The starting design is a 116-residue nanobody that sits against a largely helical surface of a bacterial lichenan-specific phosphotransferase enzyme IIA component. Every structure here is computed, and every statement about binding comes from a predicted rating of the interface, not a measurement.

Target: MSPEQIVFTIISHAGNARSYCFEALKHARNGDFDKAKNCISKAGEEIIEAHHVQTELIQKEVQGEKQEISLLLIHAQDHLMNAMLAKDLVEEMIGLYQIVFKGGRIGE

Starting design: QLQLVESGGGLVQAGGSMRLSCAASGSSVGNNRGWHRQAPGKQRELVAAIFPTEILLDDSVKGRFTISRDNTKNTVYLQMNSLKVEDTAVYYCARASSSRDEPFYWGQGTQVTVSS

Backbone model:
């Protein structure tokens, strides 16, 4: 993959993960925790794909292959980190919704 | 299952304009797409990409090419203005794949030929 194709791949998977996280919150807000959990699982799969590209780059650099570093590649890493944080936060928020639904404080 | 269908290529004179379309079938979240091009004897390169939060353009096309999206049609457009002979290539629509062996889903490609 070219450097630009690497950037495209990371941002795309990170973006998909972020979208799944927000979709999970919508399901949790409506009490549909099975669908929320499924969306979080899909977000995790997308994060794994983005992270795999990053890991391959790091492994090539350790083996002596010089990687071109650009502001765009650094920016792509920010998207990945943001998606990972979003997933962690959304998992906590889903847990909060579960507690509230058991307590009956968020009704229809 | 996932299909990308490109259209809009052809022959155009230098300085002219052309619009490429990339329609995607299937349901997906975060339907990001990029336009790549491959000139004869060269490697495929990213030209433009569109994401929910940003657009990326290769430096060689900034000010001349515009990428946009119609979510109701699940279609991405590449508007190419002030075309140069150097823009002659097969243009491919792509999105990221979940397969590590084949990292992109590619369309069939559409030829763009810019005559002097």
């Amino acid at each position: 993959m070219s450097p630009e194709q690497i950037v495209f791949t990371i941002i795309s998977h990170a973006g998909n993960a972020r979208s799944y996280c927000f979709e999970a919150l919508k399901h949790a807000r409506n009490g549909d925790f099975d669908k929320a959990k499924n969306c979080i699982s899909k977000a995790g799969e997308e994060i794994i794909e983005a992270h795999h590209v990053q890991t391959e780059l790091i492994q090539k650099e350790v083996q002596g292959e010089k990687q071109e570093i650009s502001l765009l590649l650094i920016h792509a890493q920010d998207h990945l980190m943001n998606a990972m944080l979003a997933k962690d936060l959304v998992e906590e928020m889903i847990g909060l919704y579960q507690i509230v639904f058991k307590g009956g404080r968020i009704g229809e | 299952q996932l299909q990308l269908v490109e259209s809009g290529g052809g022959l155009v004179q230098a300085g002219g304009s052309m619009r490429l379309s990339c329609a995607a079938s299937g349901s997906s979240v975060g339907n990001n797409r990029g336009w790549h091009r491959q000139a004869p004897g060269k490697q495929r390169e990213l030209v433009a990409a569109i994401f929910p939060t940003e657009i990326l353009l290769d430096d060689s096309v900034k000010g001349r090419f515009t990428i946009s999206r119609d979510n109701t049609k699940n279609t991405v457009y590449l508007q190419m203005n002030s075309l140069k002979v150097e823009d002659t290539a097969v243009y491919y629509c792509a999105r990221a794949s979940s397969s590590r062996d084949e990292p992109f889903y590619w369309g069939q490609g559409t030829q763009v030929t810019v005559s002097s």

Numbering is sequential along each chain, with no antibody scheme. The binder's Ala49 and Phe51 (CDR2) and Phe104 (CDR3) gather around target Phe8, with framework His36 and Leu46 alongside. Binder Asn32 (CDR1) hydrogen-bonds to target Ser12 and Asn16, and binder Glu54 (CDR2) to target His75 and His79. In CDR3, the Ser97 backbone bonds to target His13, and Arg100 forms a salt bridge with target Glu49.

Each variant edits the best binder so far, called the reference, and is compared with it. Edits carry forward only when computed binding goes up.

## Variant 1

What does p.Arg33Met/p.Ala96Pro do? Computed binding goes up, and this becomes the reference. In CDR3, Ala96 meets target Thr9 and His13, while proline also reaches target Phe8 and Ser12. CDR1 position 33 only grazes the target either way. Binder His36 gains a hydrogen bond to target Gln5, and binder Pro103 leaves target Met1. The proline ring plausibly fills space against the helix, though neither edit is tested alone.

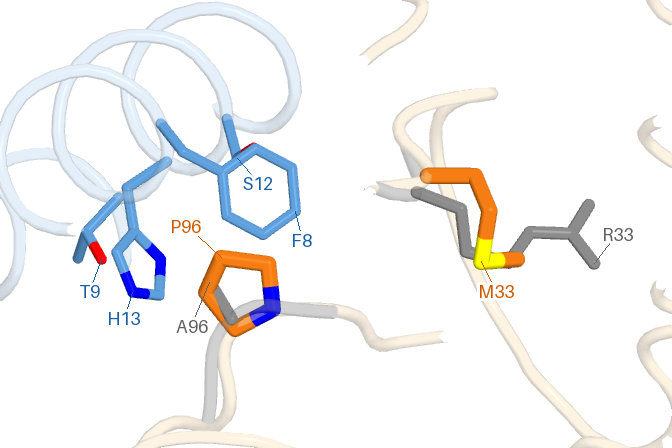
The edits p.Arg33Met/p.Ala96Pro, old side chains gray and new orange, with target Phe8, Thr9, Ser12 and His13 in blue. Here and below, any dashes link polar atoms that lie close in one sampled model; the text follows the consensus of the predictions, so the two can differ.

## Variant 2

How does p.Met33Arg/p.Pro96Ala/p.Ser98Asn/p.Asp101Gly fare? Computed binding goes down. With both earlier edits reversed, binder Ala96 keeps only target His13, and binder His36 loses its hydrogen bond and its contact with target Phe8. In CDR3, Asn98 makes only glancing contacts and Gly101 no steady ones, so the reversal is the likelier cause.

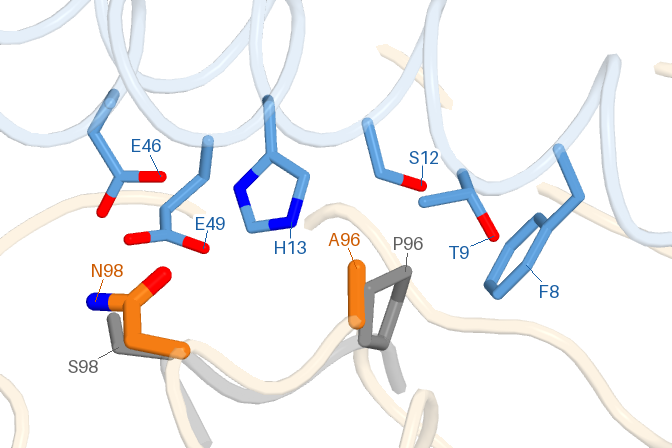
The edits p.Pro96Ala/p.Ser98Asn with target Phe8, His13, Glu46 and Glu49.

## Variant 3

What follows from p.Ser28Ile/p.Val29Ile/p.Ser98Leu/p.Ser99Asn? Computed binding goes up, and all four edits join the reference. In CDR1, Ile29 adds target Ser19 to valine's contacts with target Asn16 and Tyr20. In CDR3, where serine only brushes target Glu49, Leu98 lies along target Glu45, Glu46 and Glu49. Glutamate has a hydrocarbon stem, which may explain why leucine suits an acidic patch. Binder positions 28 and 99 make no steady contact.

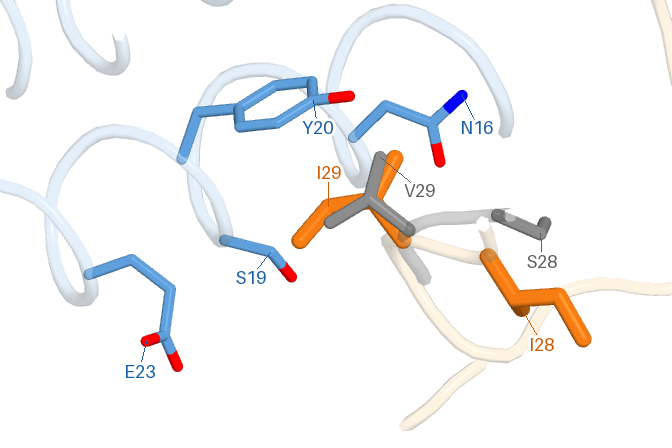
The edits p.Ser28Ile/p.Val29Ile with target Asn16, Ser19 and Tyr20.

## Variant 4

What about p.Pro96Met? Computed binding goes down sharply. The binder can no longer be placed reliably. Proline fits against target Phe8, Thr9, Ser12 and His13, and methionine is probably too long for that space or leaves CDR3 too flexible.

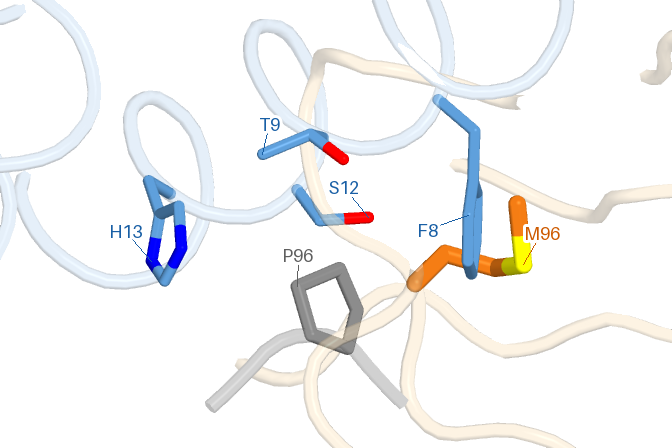
The edit p.Pro96Met, overlaid on the reference pose, with target Phe8, Thr9, Ser12 and His13.

## Variant 5

How does p.Phe51Leu compare? Computed binding goes down steeply, with no dependable pose. Leucine is still hydrophobic, so CDR2 seems to need the broad aromatic ring to cover target Phe8, Ile11 and Ser12.

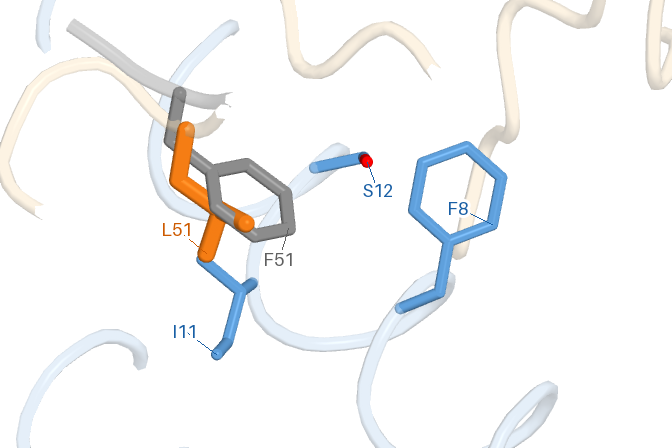
The edit p.Phe51Leu, overlaid on the reference pose, with target Phe8, Ile11 and Ser12.

## Variant 6

What comes of p.Ala49Val/p.Phe51Val/p.Ser97Tyr/p.Phe104Asn? Computed binding goes far down, and the pose is uncertain. Both binder rings around target Phe8 disappear, while Ala49 in CDR2 and Ser97 in CDR3 gain bulk. Lost aromatic contact and crowding could each contribute.

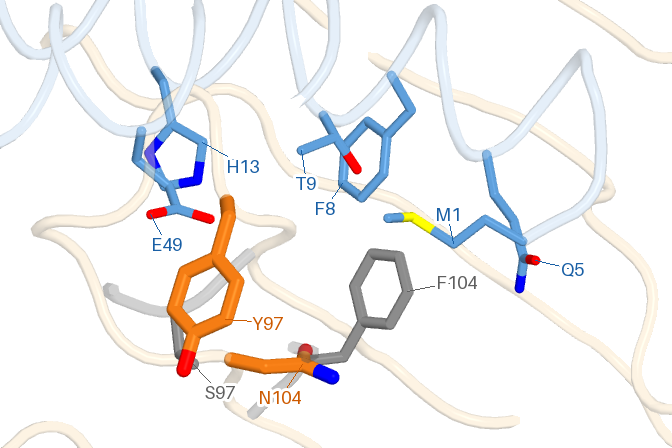
The edits p.Ser97Tyr/p.Phe104Asn, overlaid on the reference pose, with target Gln5, Phe8 and His13.

## Variant 7

Where does p.Phe51Met/p.Ser97Lys/p.Arg100Leu/p.Phe104Tyr lead? Computed binding goes down heavily, leaving no trustworthy placement. Leucine cannot keep binder Arg100's salt bridge to target Glu49, and the partners of target Phe8 and His13 change too, so no single edit can be blamed.

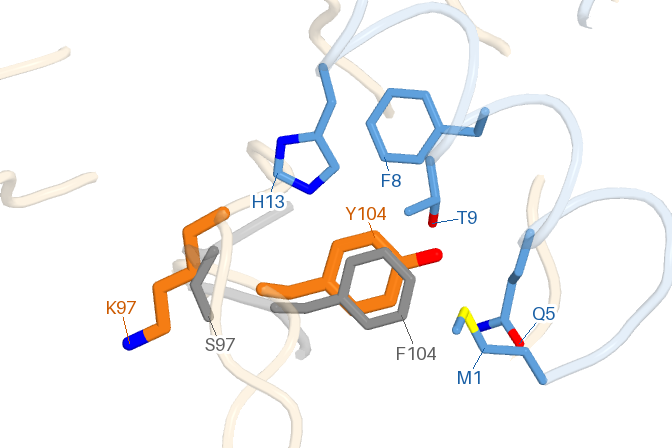
The edits p.Ser97Lys/p.Phe104Tyr, overlaid on the reference pose, with target Gln5, Phe8 and His13.

## Variant 8

What happens with p.Ile29Leu/p.Gly30Thr/p.Ser97Lys/p.Leu98Arg? Computed binding goes down. Binder Arg98 gains salt bridges to target Glu45 and Glu46. However, CDR1 positions 29 and 30 lose their hold, and binder Lys97 lacks the backbone bond to target His13. The new charge pairs apparently fail to offset these losses.

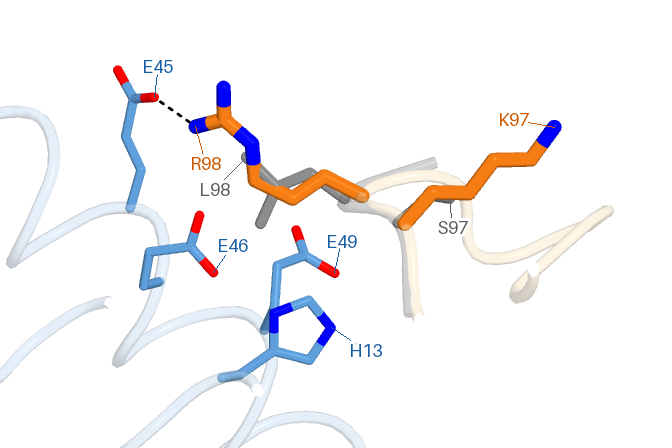
The edits p.Ser97Lys/p.Leu98Arg with target His13, Glu45, Glu46 and Glu49.

## Variant 9

What does p.Thr53Asp change? Computed binding goes up, and the edit enters the reference. In CDR2, threonine grazes target His79, whereas aspartate has no steady partner, so the contacts do not explain the gain.

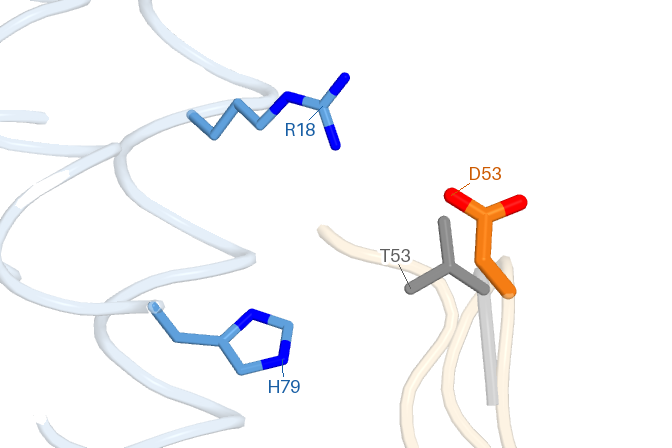
The edit p.Thr53Asp with target Arg18 and His79.

## Variant 10

How does p.Ile29Pro/p.Gly34Ala/p.Leu98His/p.Phe104Asp fare? Computed binding goes down sharply, and no clear pose emerges. The edits replace hydrophobic contacts in CDR1 and CDR3. Putting a charge where binder Phe104 meets target Met1, Gln5 and Phe8 may be especially costly, since burying it strips away water.

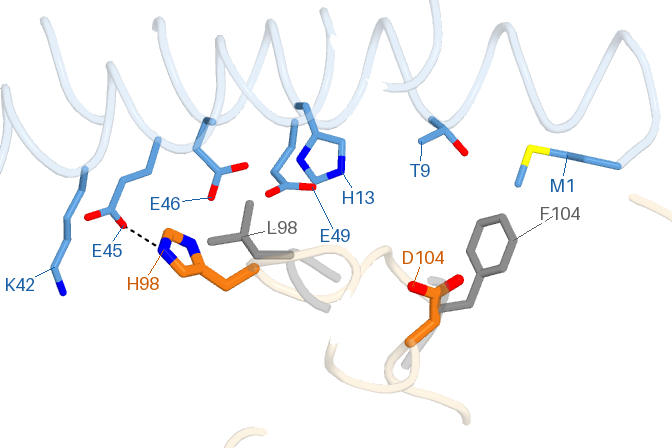
The edits p.Leu98His/p.Phe104Asp with target Met1, Glu45, Glu46 and Glu49.

## Variant 11

What about p.Ile29Phe/p.Leu56Phe? Computed binding goes down a long way. In CDR1, Phe29 trades target Asn16 for Glu23. In CDR2, Phe56 rests on target Glu4 and Leu72, where leucine makes only faint contact. The contacts do not account for so large a drop, though the rings may disturb the fit.

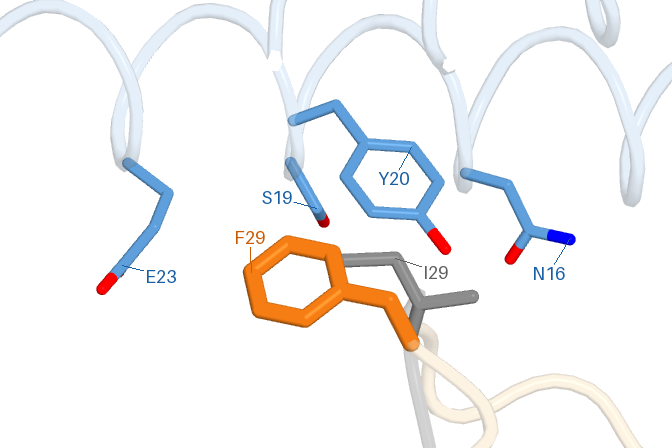
The edit p.Ile29Phe with target Asn16, Ser19, Tyr20 and Glu23.

## Variant 12

What follows from p.Gly34Tyr/p.Pro96Tyr? Computed binding goes far down, with placement unresolved. Gly34 in CDR1 and Pro96 in CDR3 are compact residues near target Phe8, and there is probably no room for two tyrosines.

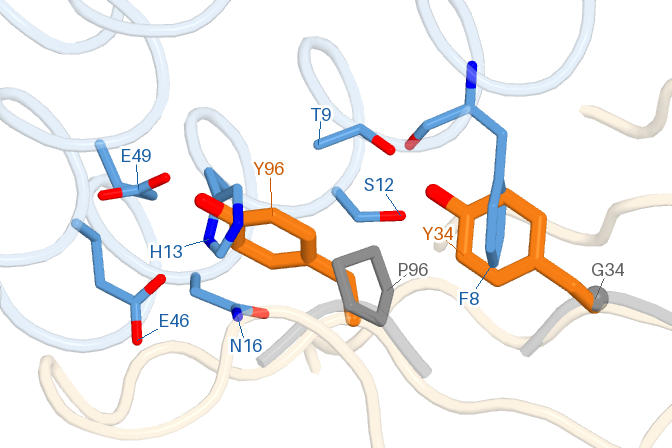
The edits p.Gly34Tyr/p.Pro96Tyr, overlaid on the reference pose, with target Phe8, Thr9, Ser12 and His13.

## Variant 13

How does p.Met33Glu/p.Glu54Ile/p.Ser97Ala/p.Phe104Leu compare? Computed binding goes down steeply, and the pose becomes unreliable. Isoleucine cannot reproduce binder Glu54's hydrogen bonds to target His75 and His79, and leucine offers target Phe8 less surface than binder Phe104. Either could matter, as could the other edits.

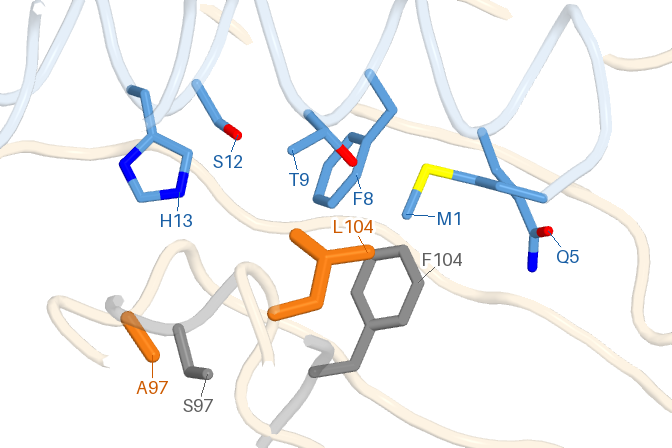
The edits p.Ser97Ala/p.Phe104Leu with target Met1, Gln5, Phe8 and His13.

## Variant 14

What does p.Asn32Leu/p.Ser97Thr do? Computed binding goes down heavily, without a convincing pose. Leucine lacks the amide with which binder Asn32 bonds to target Asn16, and threonine's extra methyl group may crowd CDR3 near target His13.

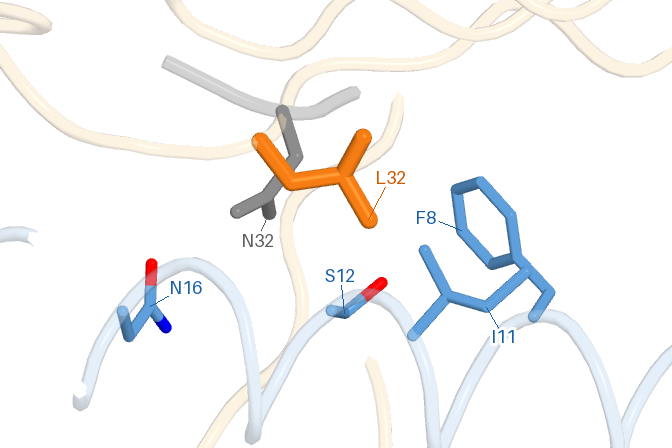
The edit p.Asn32Leu with target Ser12 and Asn16.

## Variant 15

Where does p.Gly30Tyr/p.Phe51Trp lead? Computed binding goes down sharply, and the binder finds no settled position. Tryptophan may overfill the CDR2 site against target Phe8, Ile11 and Ser12, or tyrosine may crowd CDR1 where glycine skims the helix.

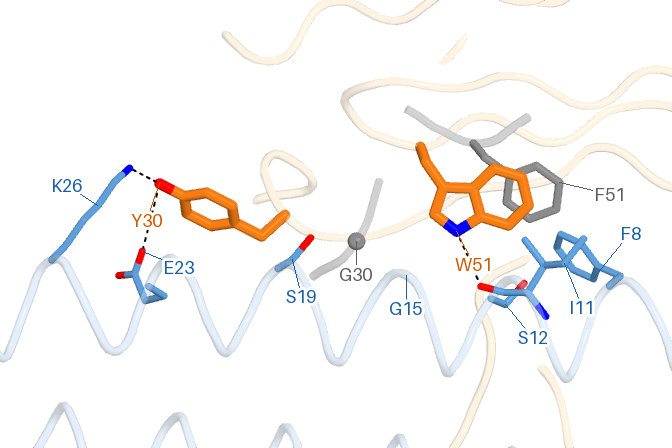
The edits p.Gly30Tyr/p.Phe51Trp with target Phe8, Ile11, Gly15 and Ser19.

## Variant 16

What comes of p.Gly30Pro/p.Phe51Met/p.Leu56Val/p.Phe104Tyr? Computed binding goes far down. Binder Met51 loses target Ser12, binder Pro30 loses glycine's light contacts, and the CDR3 backbone bond to target His13 disappears. Binder Tyr104 gains hydrogen bonds and binder Asp53 a salt bridge to target Arg18, but these apparently cannot make up for a poorer fit.

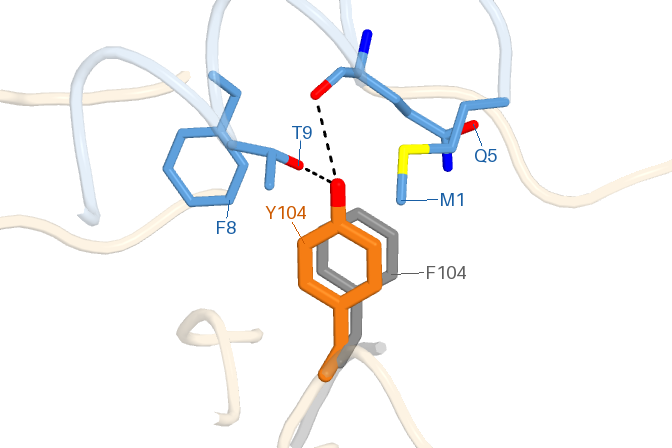
The edit p.Phe104Tyr with target Met1, Gln5, Phe8 and Thr9.

## Variant 17

What happens with p.Asn32Asp/p.Arg100Leu? Computed binding goes down steeply, leaving the pose in doubt. CDR1 loses a hydrogen-bond donor beside target Asn16, and CDR3 loses the charge that pairs with target Glu49. Both edits make the binder more negative, which may also suit the acidic patch poorly.

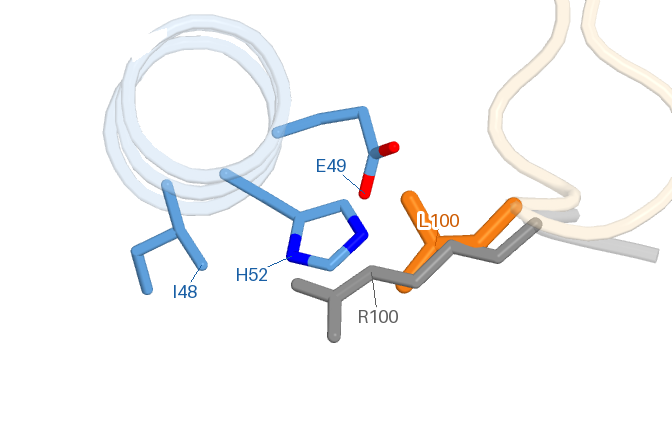
The edit p.Arg100Leu, overlaid on the reference pose, with target Ile48, Glu49 and His52.

## Variant 18

How does p.Phe104Tyr fare alone? Computed binding goes down. The CDR3 tyrosine stays against target Phe8 and hydrogen-bonds to target Thr9 and the Gln5 backbone. Yet it leaves target Met1, and binder His36 loses its bond to target Gln5. The hydroxyl seems to disrupt more than it adds.

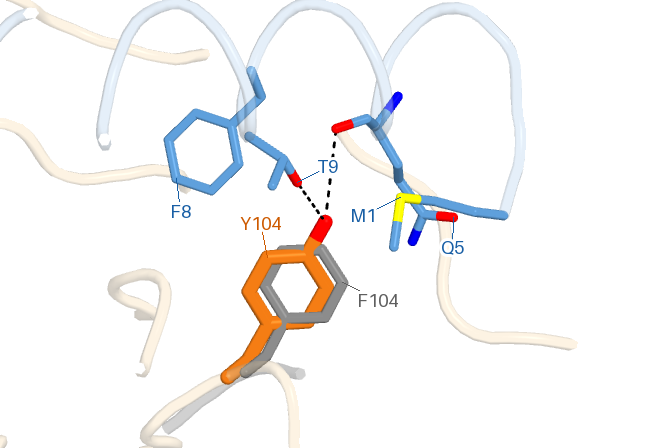
The edit p.Phe104Tyr with target Met1, Gln5, Phe8 and Thr9.

## Variant 19

What about p.Met33Val/p.Pro96Ser/p.Leu98Tyr/p.Phe104Thr? Computed binding goes down sharply, with no reliable placement. Small polar residues replace binder Pro96 and Phe104, probably weakening the nonpolar enclosure of target Phe8, though the other edits may contribute.

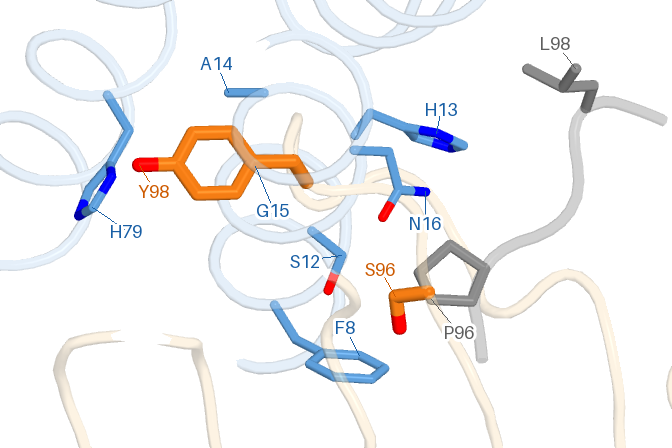
The edits p.Pro96Ser/p.Leu98Tyr, overlaid on the reference pose, with target Phe8, Ser12 and His13.

## The design and the target

The best design is variant 9, whose computed binding is far above the start's and whose interface is confidently predicted. It carries p.Ser28Ile/p.Val29Ile/p.Arg33Met/p.Thr53Asp/p.Ala96Pro/p.Ser98Leu/p.Ser99Asn.

Final design: QLQLVESGGGLVQAGGSMRLSCAASGSIIGNNMGWHRQAPGKQRELVAAIFPDEILLDDSVKGRFTISRDNTKNTVYLQMNSLKVEDTAVYYCARPSLNRDEPFYWGQGTQVTVSS

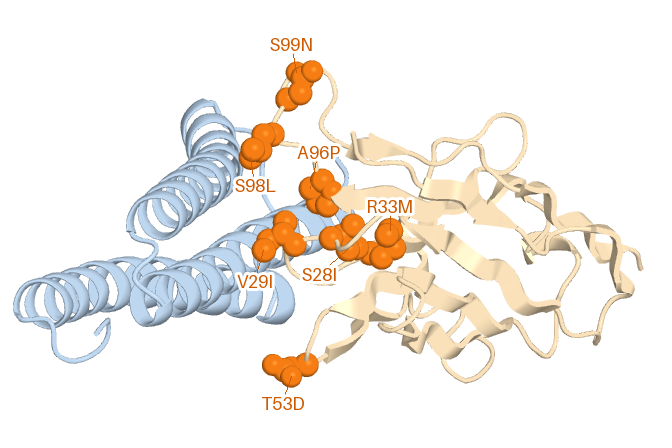
The whole final complex, target pale blue and binder pale orange, with side chains that differ from the start as orange spheres.

The predictions favor a snug, nonpolar enclosure of target Phe8. Single edits support phenylalanine at binder positions 51 and 104 and proline at 96, with binder His36, Leu46 and Ala49 completing the site. Aspartate at binder position 53 is also favored alone, for no clear structural reason.

On the weaker evidence of combined edits, the predictions favor aliphatic side chains farther out: binder Ile29 against target Tyr20, and binder Leu98 along the target's glutamates. They also favor keeping the binder's polar anchors: the Asn32 amide for target Asn16, the Glu54 carboxylate for target His75 and His79, small Ser97 for target His13, and positive Arg100 for target Glu49.

They disfavor replacing the binder's two interface phenylalanines, putting a long or bulky side chain at position 96, and giving up close packing for extra hydrogen bonds or salt bridges.